# Refining a minibinder against a Nocardioides Ltp family lipoprotein

The starting design is a 77-residue helical minibinder that rests mainly on its third helix, with support from its second. Its target is an Ltp family lipoprotein from Nocardioides, possibly a single domain of it.

Target sequence: MTASQENAIKSAESYLDMSGFSRQGLIDQLSSQYGDDYPRADAIFAVNHLDVDWNAEAVESAESYLDMSGFSRQGLIDQLSSQYGDQYTVAQATYAANKVGL

Starting binder: MTLESLYEIIKRAIKENPDDVELYEELREEVEEFRKEMKKNGDASDDDWKLLFKLFKLLSMYRFKLQEKKEKKKKAQ

Modelled complex:
Amino acid sequence: MTASQENAIKSAESYLDMSGFSRQGLIDQLSSQYGDDYPRADAIFAVNHLDVDWNAEAVESAESYLDMSGFSRQGLIDQLSSQYGDQYTVAQATYAANKVGL
Amino acid sequence: MTLESLYEIIKRAIKENPDDVELYEELREEVEEFRKEMKKNGDASDDDWKLLFKLFKLLSMYRFKLQEKKEKKKKAQ
């Protein structure tokens, strides 16, 4: 592994400890010039390396949203799965809605 | 400025400006700069970090609602 790949993994682990992230959302956070500005290939490498449970991340994100606001079942699924929201897959967002009792 | 006051300021700004894509971009940048300052200072608690990422979730809600309005506007035209 390169030093950049190793550092991207550490950054990804830190983000996952602090908040729920989708796969694509975490890649975006790592590679955004307003975030960590890793090369996108290194961000993708880091996220793939960690073998994350994306259903569990979706549940964590769902719990965070419900703590802040009320949502209908479909409203929460739409927030979690939109490319302009959290970018989970629809399957992951649906799993999360079921798990939090919506 | 404290993280709690930043969170309340951003909540109010979003509520008062429900259709302002440029404000979203400005707020996102400010929150990222706040994150970088917190990391540099090194004295933030775990609860502080969780509140910061709750603020990022609030911005995600704003971005999603802005996009929904944009799509409805395109369909009406």

Nothing here was measured: all structures and effects on binding are computed predictions.

On binder helix 3, Phe53 lies against target Tyr15, Met18, Ser19 and Phe21, Lys57 pairs with target Asp86, and Ser60 hydrogen-bonds to target Tyr65, Gln79 and Asp86. Helix 2 meets target Tyr34 and Asp36. Every replacement is made in the working design, the best binder so far.

## 1. Glu29Lys and Arg63Leu

Binder Glu29 touches target Tyr34, and Arg63 rests on target Tyr84. Under this variant, interaction with the target is predicted to be strongly disfavoured.

The binder shifts: Lys29 finds no steady partner, Leu63 meets target Asp67, and Ser60 loses hydrogen bonds. Either replacement could be responsible, and neither is kept.

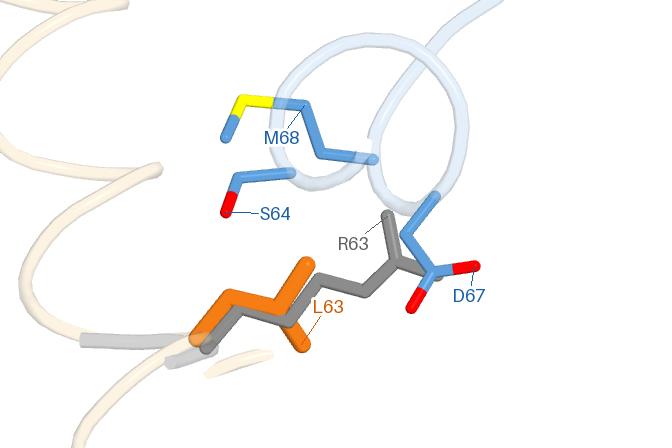
Arg63Leu near target Ser64, Asp67 and Met68, with the old binder laid onto the new pose (old side chain gray, new orange, target blue). Here and below, any dashes link polar atoms that lie close in one sampled model; the text goes by what most predictions agree on, which may be fewer bonds.

## 2. Phe56Tyr

Phe56, on helix 3, has no steady target contact. With tyrosine there, the model yields a tighter binder.

Tyr56 grazes target Gln29, and binder Leu58 now meets target Met68. The hydroxyl may suit this polar neighbourhood, though such light contact explains little. This becomes the working design.

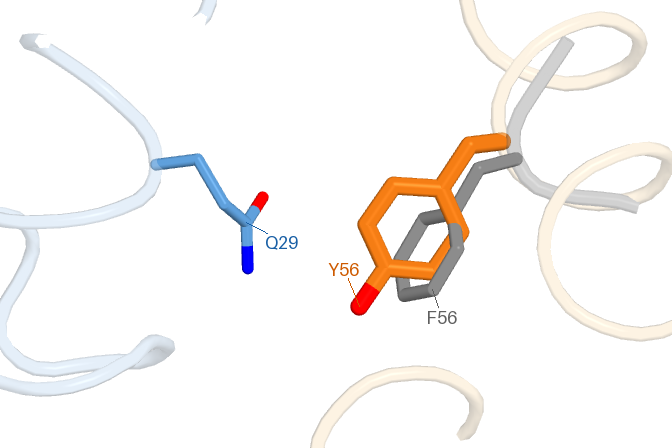
Phe56Tyr beside target Gln29.

## 3. Lys50Arg and Phe64Leu

On helix 3, Lys50 brushes target Met18, while Phe64 covers target Asp78, Gln79 and Ser82. The computed effect on binding is neutral.

Arg50 leans on Met18 and forms a salt bridge with target Asp17, while the smaller Leu64 lets go of Asp78. Gains and losses may cancel. The working design stays.

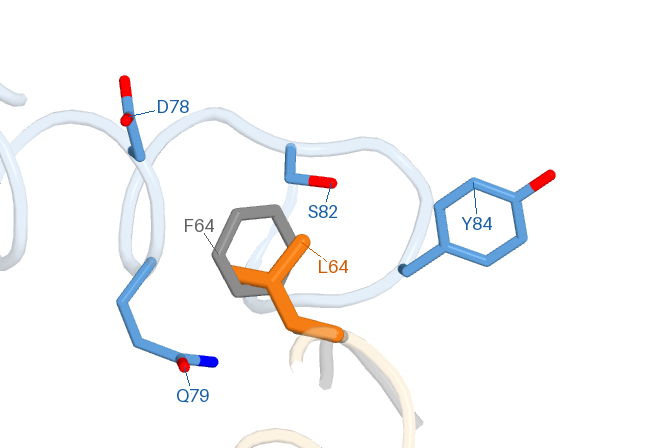
Phe64Leu with target Asp78, Gln79, Ser82 and Tyr84.

## 4. Arg28Ser

Arg28, on helix 2, hydrogen-bonds to target Gln29. The predicted consequence of serine is weakened binding.

Ser28 makes no steady contact, and binder Glu29 and Glu32 also lose hydrogen bonds to the target. Serine is probably too short to support this edge, and arginine stays.

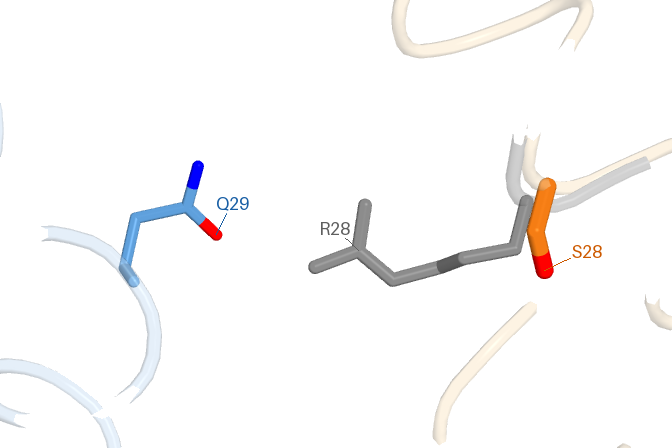
Arg28Ser beside target Gln29.

## 5. Lys50Glu and Leu58Ala

Binder Lys50 skims target Met18, and Leu58 sits against target Met68. This variant is expected to bind less tightly than the working design.

Glu50 has no steady contact, and Ala58 hardly reaches Met68. An acid near target Asp17 or thinner hydrophobic packing could each be costly. Both are dropped.

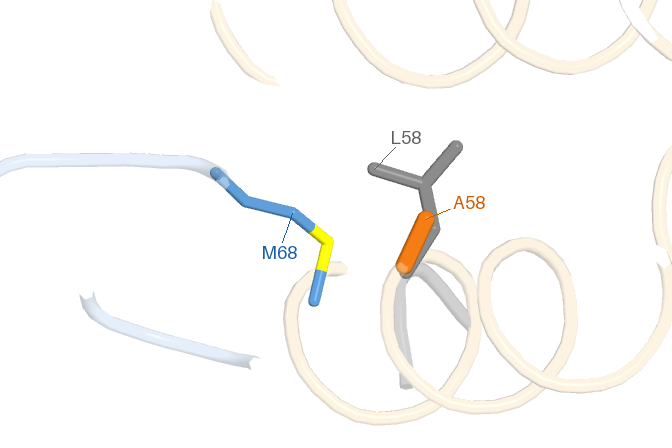
Leu58Ala beside target Met68.

## 6. Lys39Thr and Phe64Tyr

Lys39, on helix 2, has no steady partner, while binder Phe64 touches target Asp78, Gln79 and Ser82. Under these replacements, the modelled interaction is strongly disfavoured.

Thr39 is also unengaged, Tyr64 loses Gln79, and binder Arg28 and Glu29 lose their target hydrogen bonds. These changes hardly explain so large a drop, and the pair is discarded.

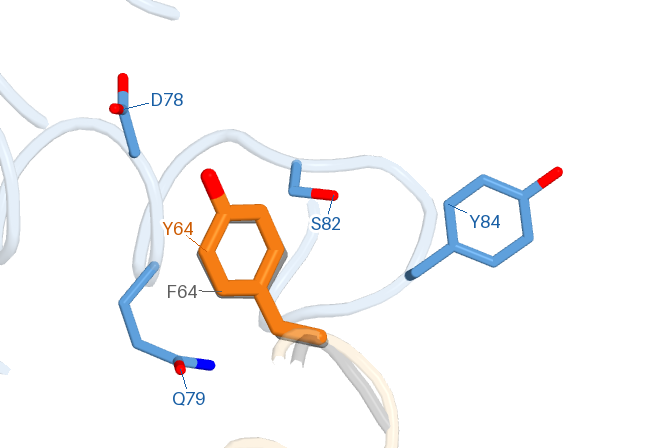
Phe64Tyr with target Asp78, Gln79, Ser82 and Tyr84.

## 7. Arg63Tyr and Phe64Leu

Binder Arg63 lies along target Tyr84, with Phe64 over target Asp78, Gln79 and Ser82. The result is predicted to be a much looser binder.

Tyr63 still meets Tyr84, and Leu64 gives up Asp78. Since Leu64 was tolerated in variant 3, suspicion falls on losing the flexible, charged arginine, though this is not isolated. Neither is adopted.

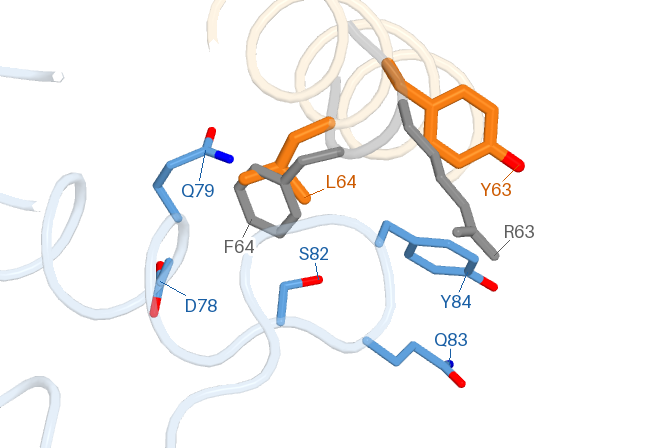
Phe64Leu and Arg63Tyr with target Asp78, Gln79, Ser82, Gln83 and Tyr84.

## 8. Phe64Leu and Gln67His

Binder Phe64 again starts on target Asp78, Gln79 and Ser82, and Gln67, further along helix 3, touches target Tyr84. The computed effect on binding is favourable.

Leu64 keeps those partners and adds Tyr84, which His67 also contacts. Binder Lys11 gains a hydrogen bond to the backbone of target Met68. A branched side chain and a small ring may fit Tyr84 well together, and both enter the working design.

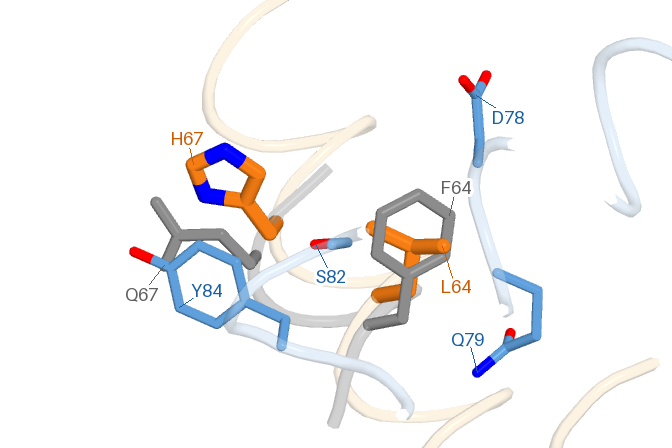
Phe64Leu and Gln67His with target Asp78, Gln79, Ser82 and Tyr84.

## 9. Lys50Tyr and Leu64Phe

Binder Lys50 now rests on target Met18, and Leu64 on target Asp78, Gln79, Ser82 and Tyr84. The expected consequence is weakened binding.

Both rings keep these partners, but binder Lys11 and Arg35 lose hydrogen bonds to the target backbone. Extra bulk may unsettle the fit, so the working design stands.

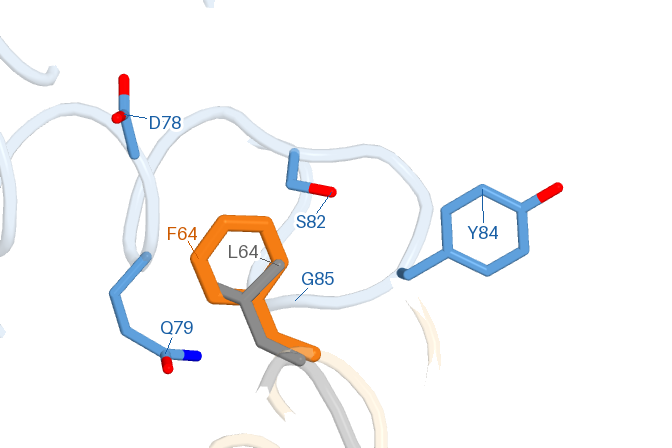
Leu64Phe with target Asp78, Gln79, Ser82, Tyr84 and Gly85.

## 10. His67Arg

Binder His67 sits against target Tyr84. The arginine variant is predicted to bind far less tightly.

Arg67 touches Tyr84 and even hydrogen-bonds to it, but binder Arg63 loses its hold there. The arginines, a helical turn apart, may crowd or repel each other. Histidine stays.

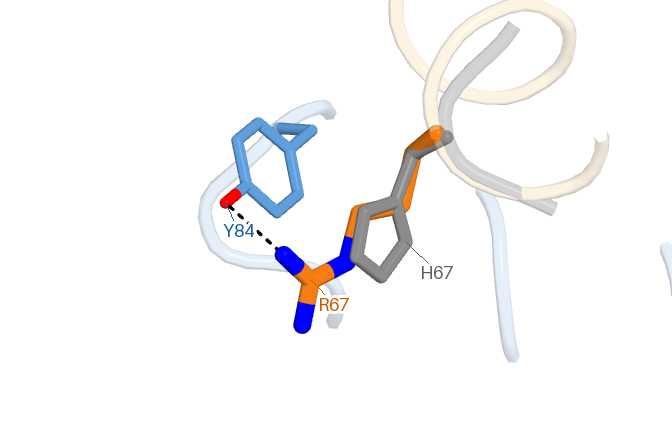
His67Arg beside target Tyr84.

## 11. Lys11Trp

Lys11, on helix 1, hydrogen-bonds to the backbone of target Met68. With tryptophan, the computed interaction is strongly disfavoured.

The binder adopts a different pose, with Trp11 against target Tyr34. The bulky ring cannot mimic lysine's long reach to a backbone oxygen and may not fit the original arrangement. Lysine stays.

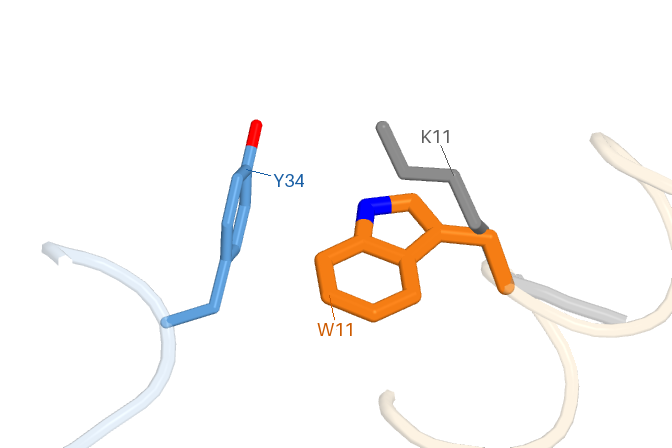
Lys11Trp and target Tyr34, with the old binder laid onto the new pose.

## 12. Glu32His and Arg35Phe

On helix 2, Glu32 touches target Tyr34, and Arg35 hydrogen-bonds to that residue's backbone. Replacing both gives a binder predicted to be tighter.

His32 keeps Tyr34 and bonds to the backbone of target Gln33, while Phe35 settles against target Tyr15, Gly35 and Asp36. Binder Arg28 and Glu29 also hydrogen-bond to Tyr34. The rings plausibly cover this loop better, and both are carried forward with shared credit.

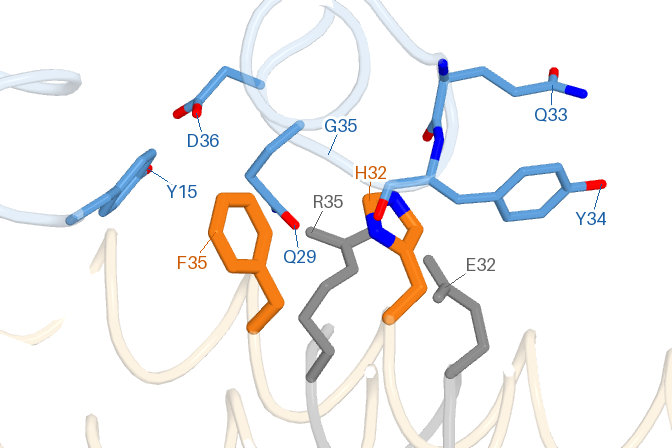
Arg35Phe and Glu32His with target Tyr15, Gln29, Gln33, Tyr34, Gly35 and Asp36.

## 13. Ile9Ala and Leu64Tyr

Ile9, on helix 1, has no steady target contact, while binder Leu64 now touches target Gln79, Ser82 and Tyr84. The modelled effect on binding is neutral.

Ala9 stays off the interface, and Tyr64 trades Gln79 for target Asp78, apparently an even exchange. Neither is retained.

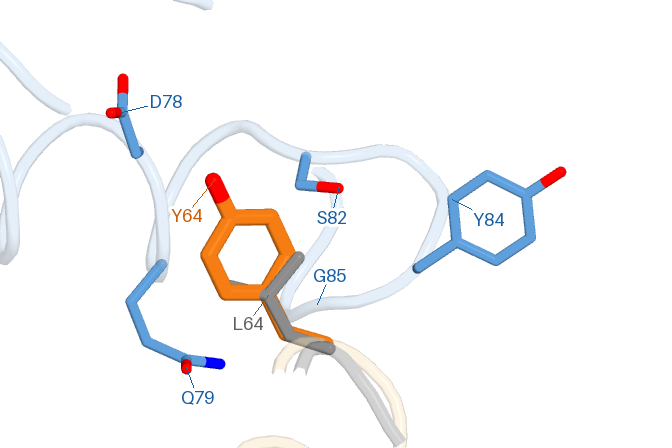
Leu64Tyr with target Asp78, Gln79, Ser82, Tyr84 and Gly85.

## 14. Lys54Arg

Lys54, on helix 3, forms a salt bridge with target Asp67 and leans on target Met68. The predicted consequence of arginine is preserved binding.

Arg54 keeps both interactions, suggesting that either long, positive side chain serves. The working design keeps lysine.

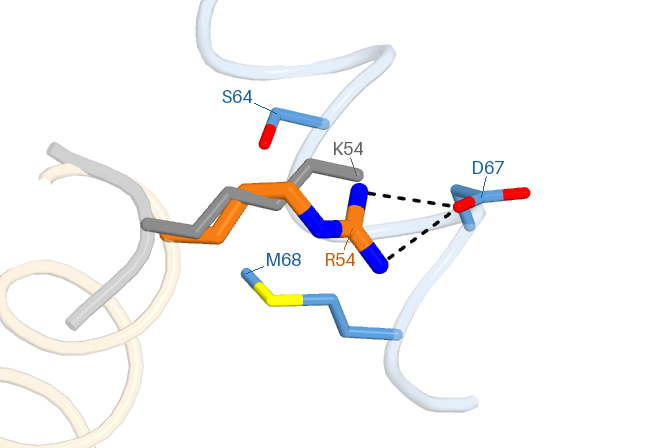
Lys54Arg with target Ser64, Asp67 and Met68.

## 15. Phe53Gly and Leu64Tyr

Binder Phe53 contacts target Tyr15, Met18, Ser19, Phe21 and Gln29, and Leu64 meets target Gln79, Ser82 and Tyr84. This variant is expected to bind about as tightly as the working design.

Gly53 gives up the ring's packing but hydrogen-bonds through its backbone to Ser19. Tyr64 adds target Asp78 and a backbone bond to Tyr84. Binder Phe35 and Leu52 now reach Met18, perhaps compensating for the missing ring. The pair is not adopted.

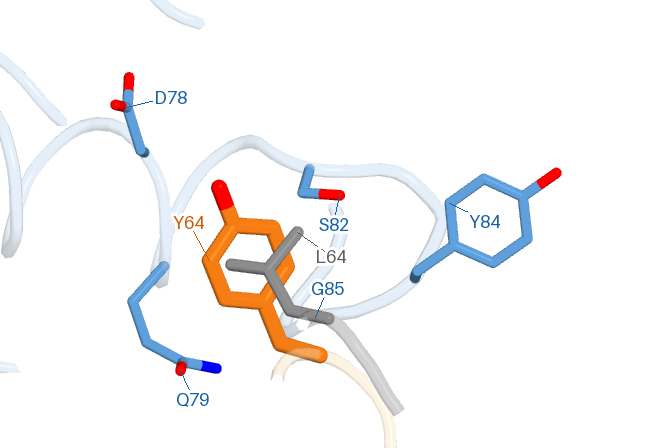
Leu64Tyr with target Asp78, Gln79, Ser82, Tyr84 and Gly85.

## 16. Phe35Asp

Binder Phe35 covers target Tyr15, Gly35 and Asp36. Under the aspartate variant, interaction is predicted to be strongly disfavoured.

The binder docks differently, leaving Asp35 without a steady partner. Losing the ring and introducing a negative charge near Asp36 probably both hurt. Phenylalanine stays.

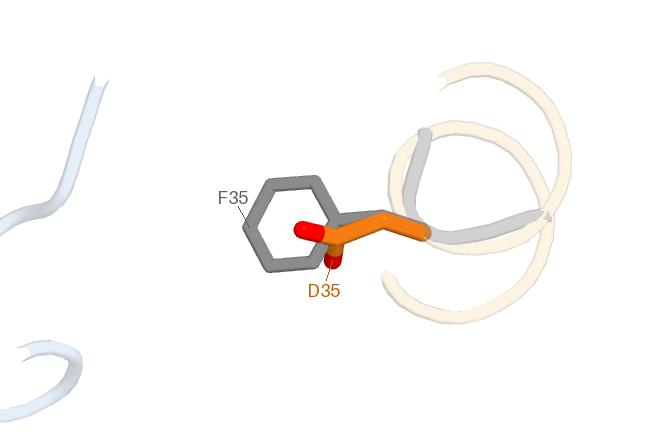
Phe35Asp, with the old binder laid onto the new pose and no target residue near enough to draw.

## 17. Leu64Tyr

Binder Leu64 touches target Gln79, Ser82 and Tyr84. Tyrosine alone gives a binder computed to be about as tight as the working design.

Tyr64 again swaps Gln79 for target Asp78. The site appears to accept either side chain, which hints that variant 6 suffered from Lys39Thr or from its different background. Leucine stays.

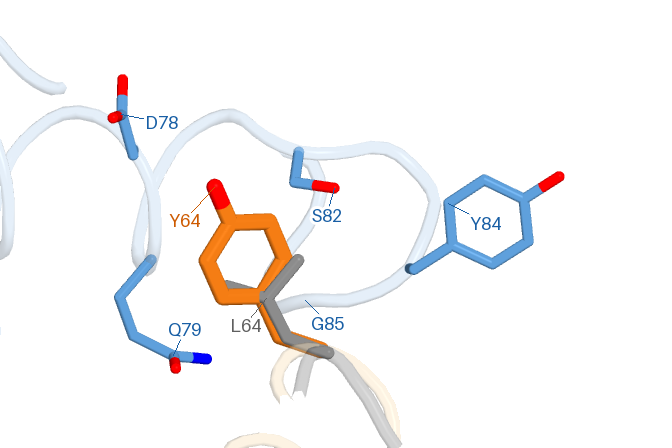
Leu64Tyr with target Asp78, Gln79, Ser82, Tyr84 and Gly85.

## The resulting design

The best design is variant 12, carrying Glu32His, Arg35Phe, Phe56Tyr, Phe64Leu and Gln67His. It is predicted to bind far better than the start, with a confidently modelled interface.

Final binder: MTLESLYEIIKRAIKENPDDVELYEELREEVHEFFKEMKKNGDASDDDWKLLFKLYKLLSMYRLKLHEKKEKKKKAQ

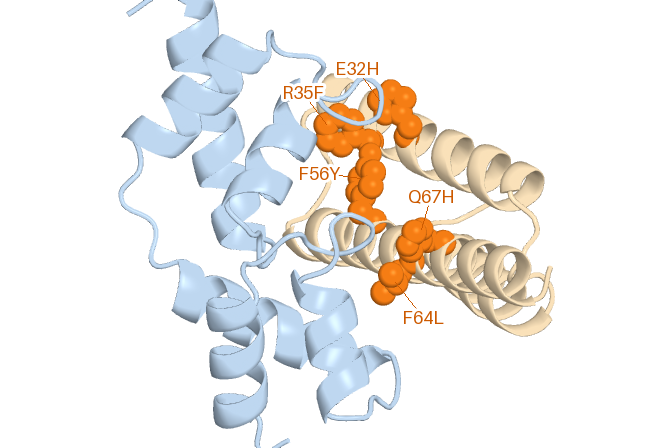
The final complex, with the target pale blue, the binder pale orange and side chains that differ from the start as orange spheres.

## What this target wants

The predictions favour a helix 3 centred on Lys57, Ser60 and Met61, all untested, around target Tyr65. They favour a positive side chain at binder position 54 for target Asp67, and hydrophobic Leu58 against target Met68. Around target Tyr84, they prefer Arg63, leucine or tyrosine at 64, and His67. Binder Phe53 makes broad contact, yet proves dispensable alongside Tyr64.

At the target loop from Gln33 to Asp36, they favour binder Arg28, His32 with Phe35, and Tyr56, which ends up bonded to the backbone of target Tyr34. Binder Lys39, finally paired with target Asp36, also looks worth keeping.

They disfavour an acid at binder position 35, tryptophan at 11, serine at 28 and arginine at 67. Replacing Arg63 looks risky too, although it was only tried in pairs.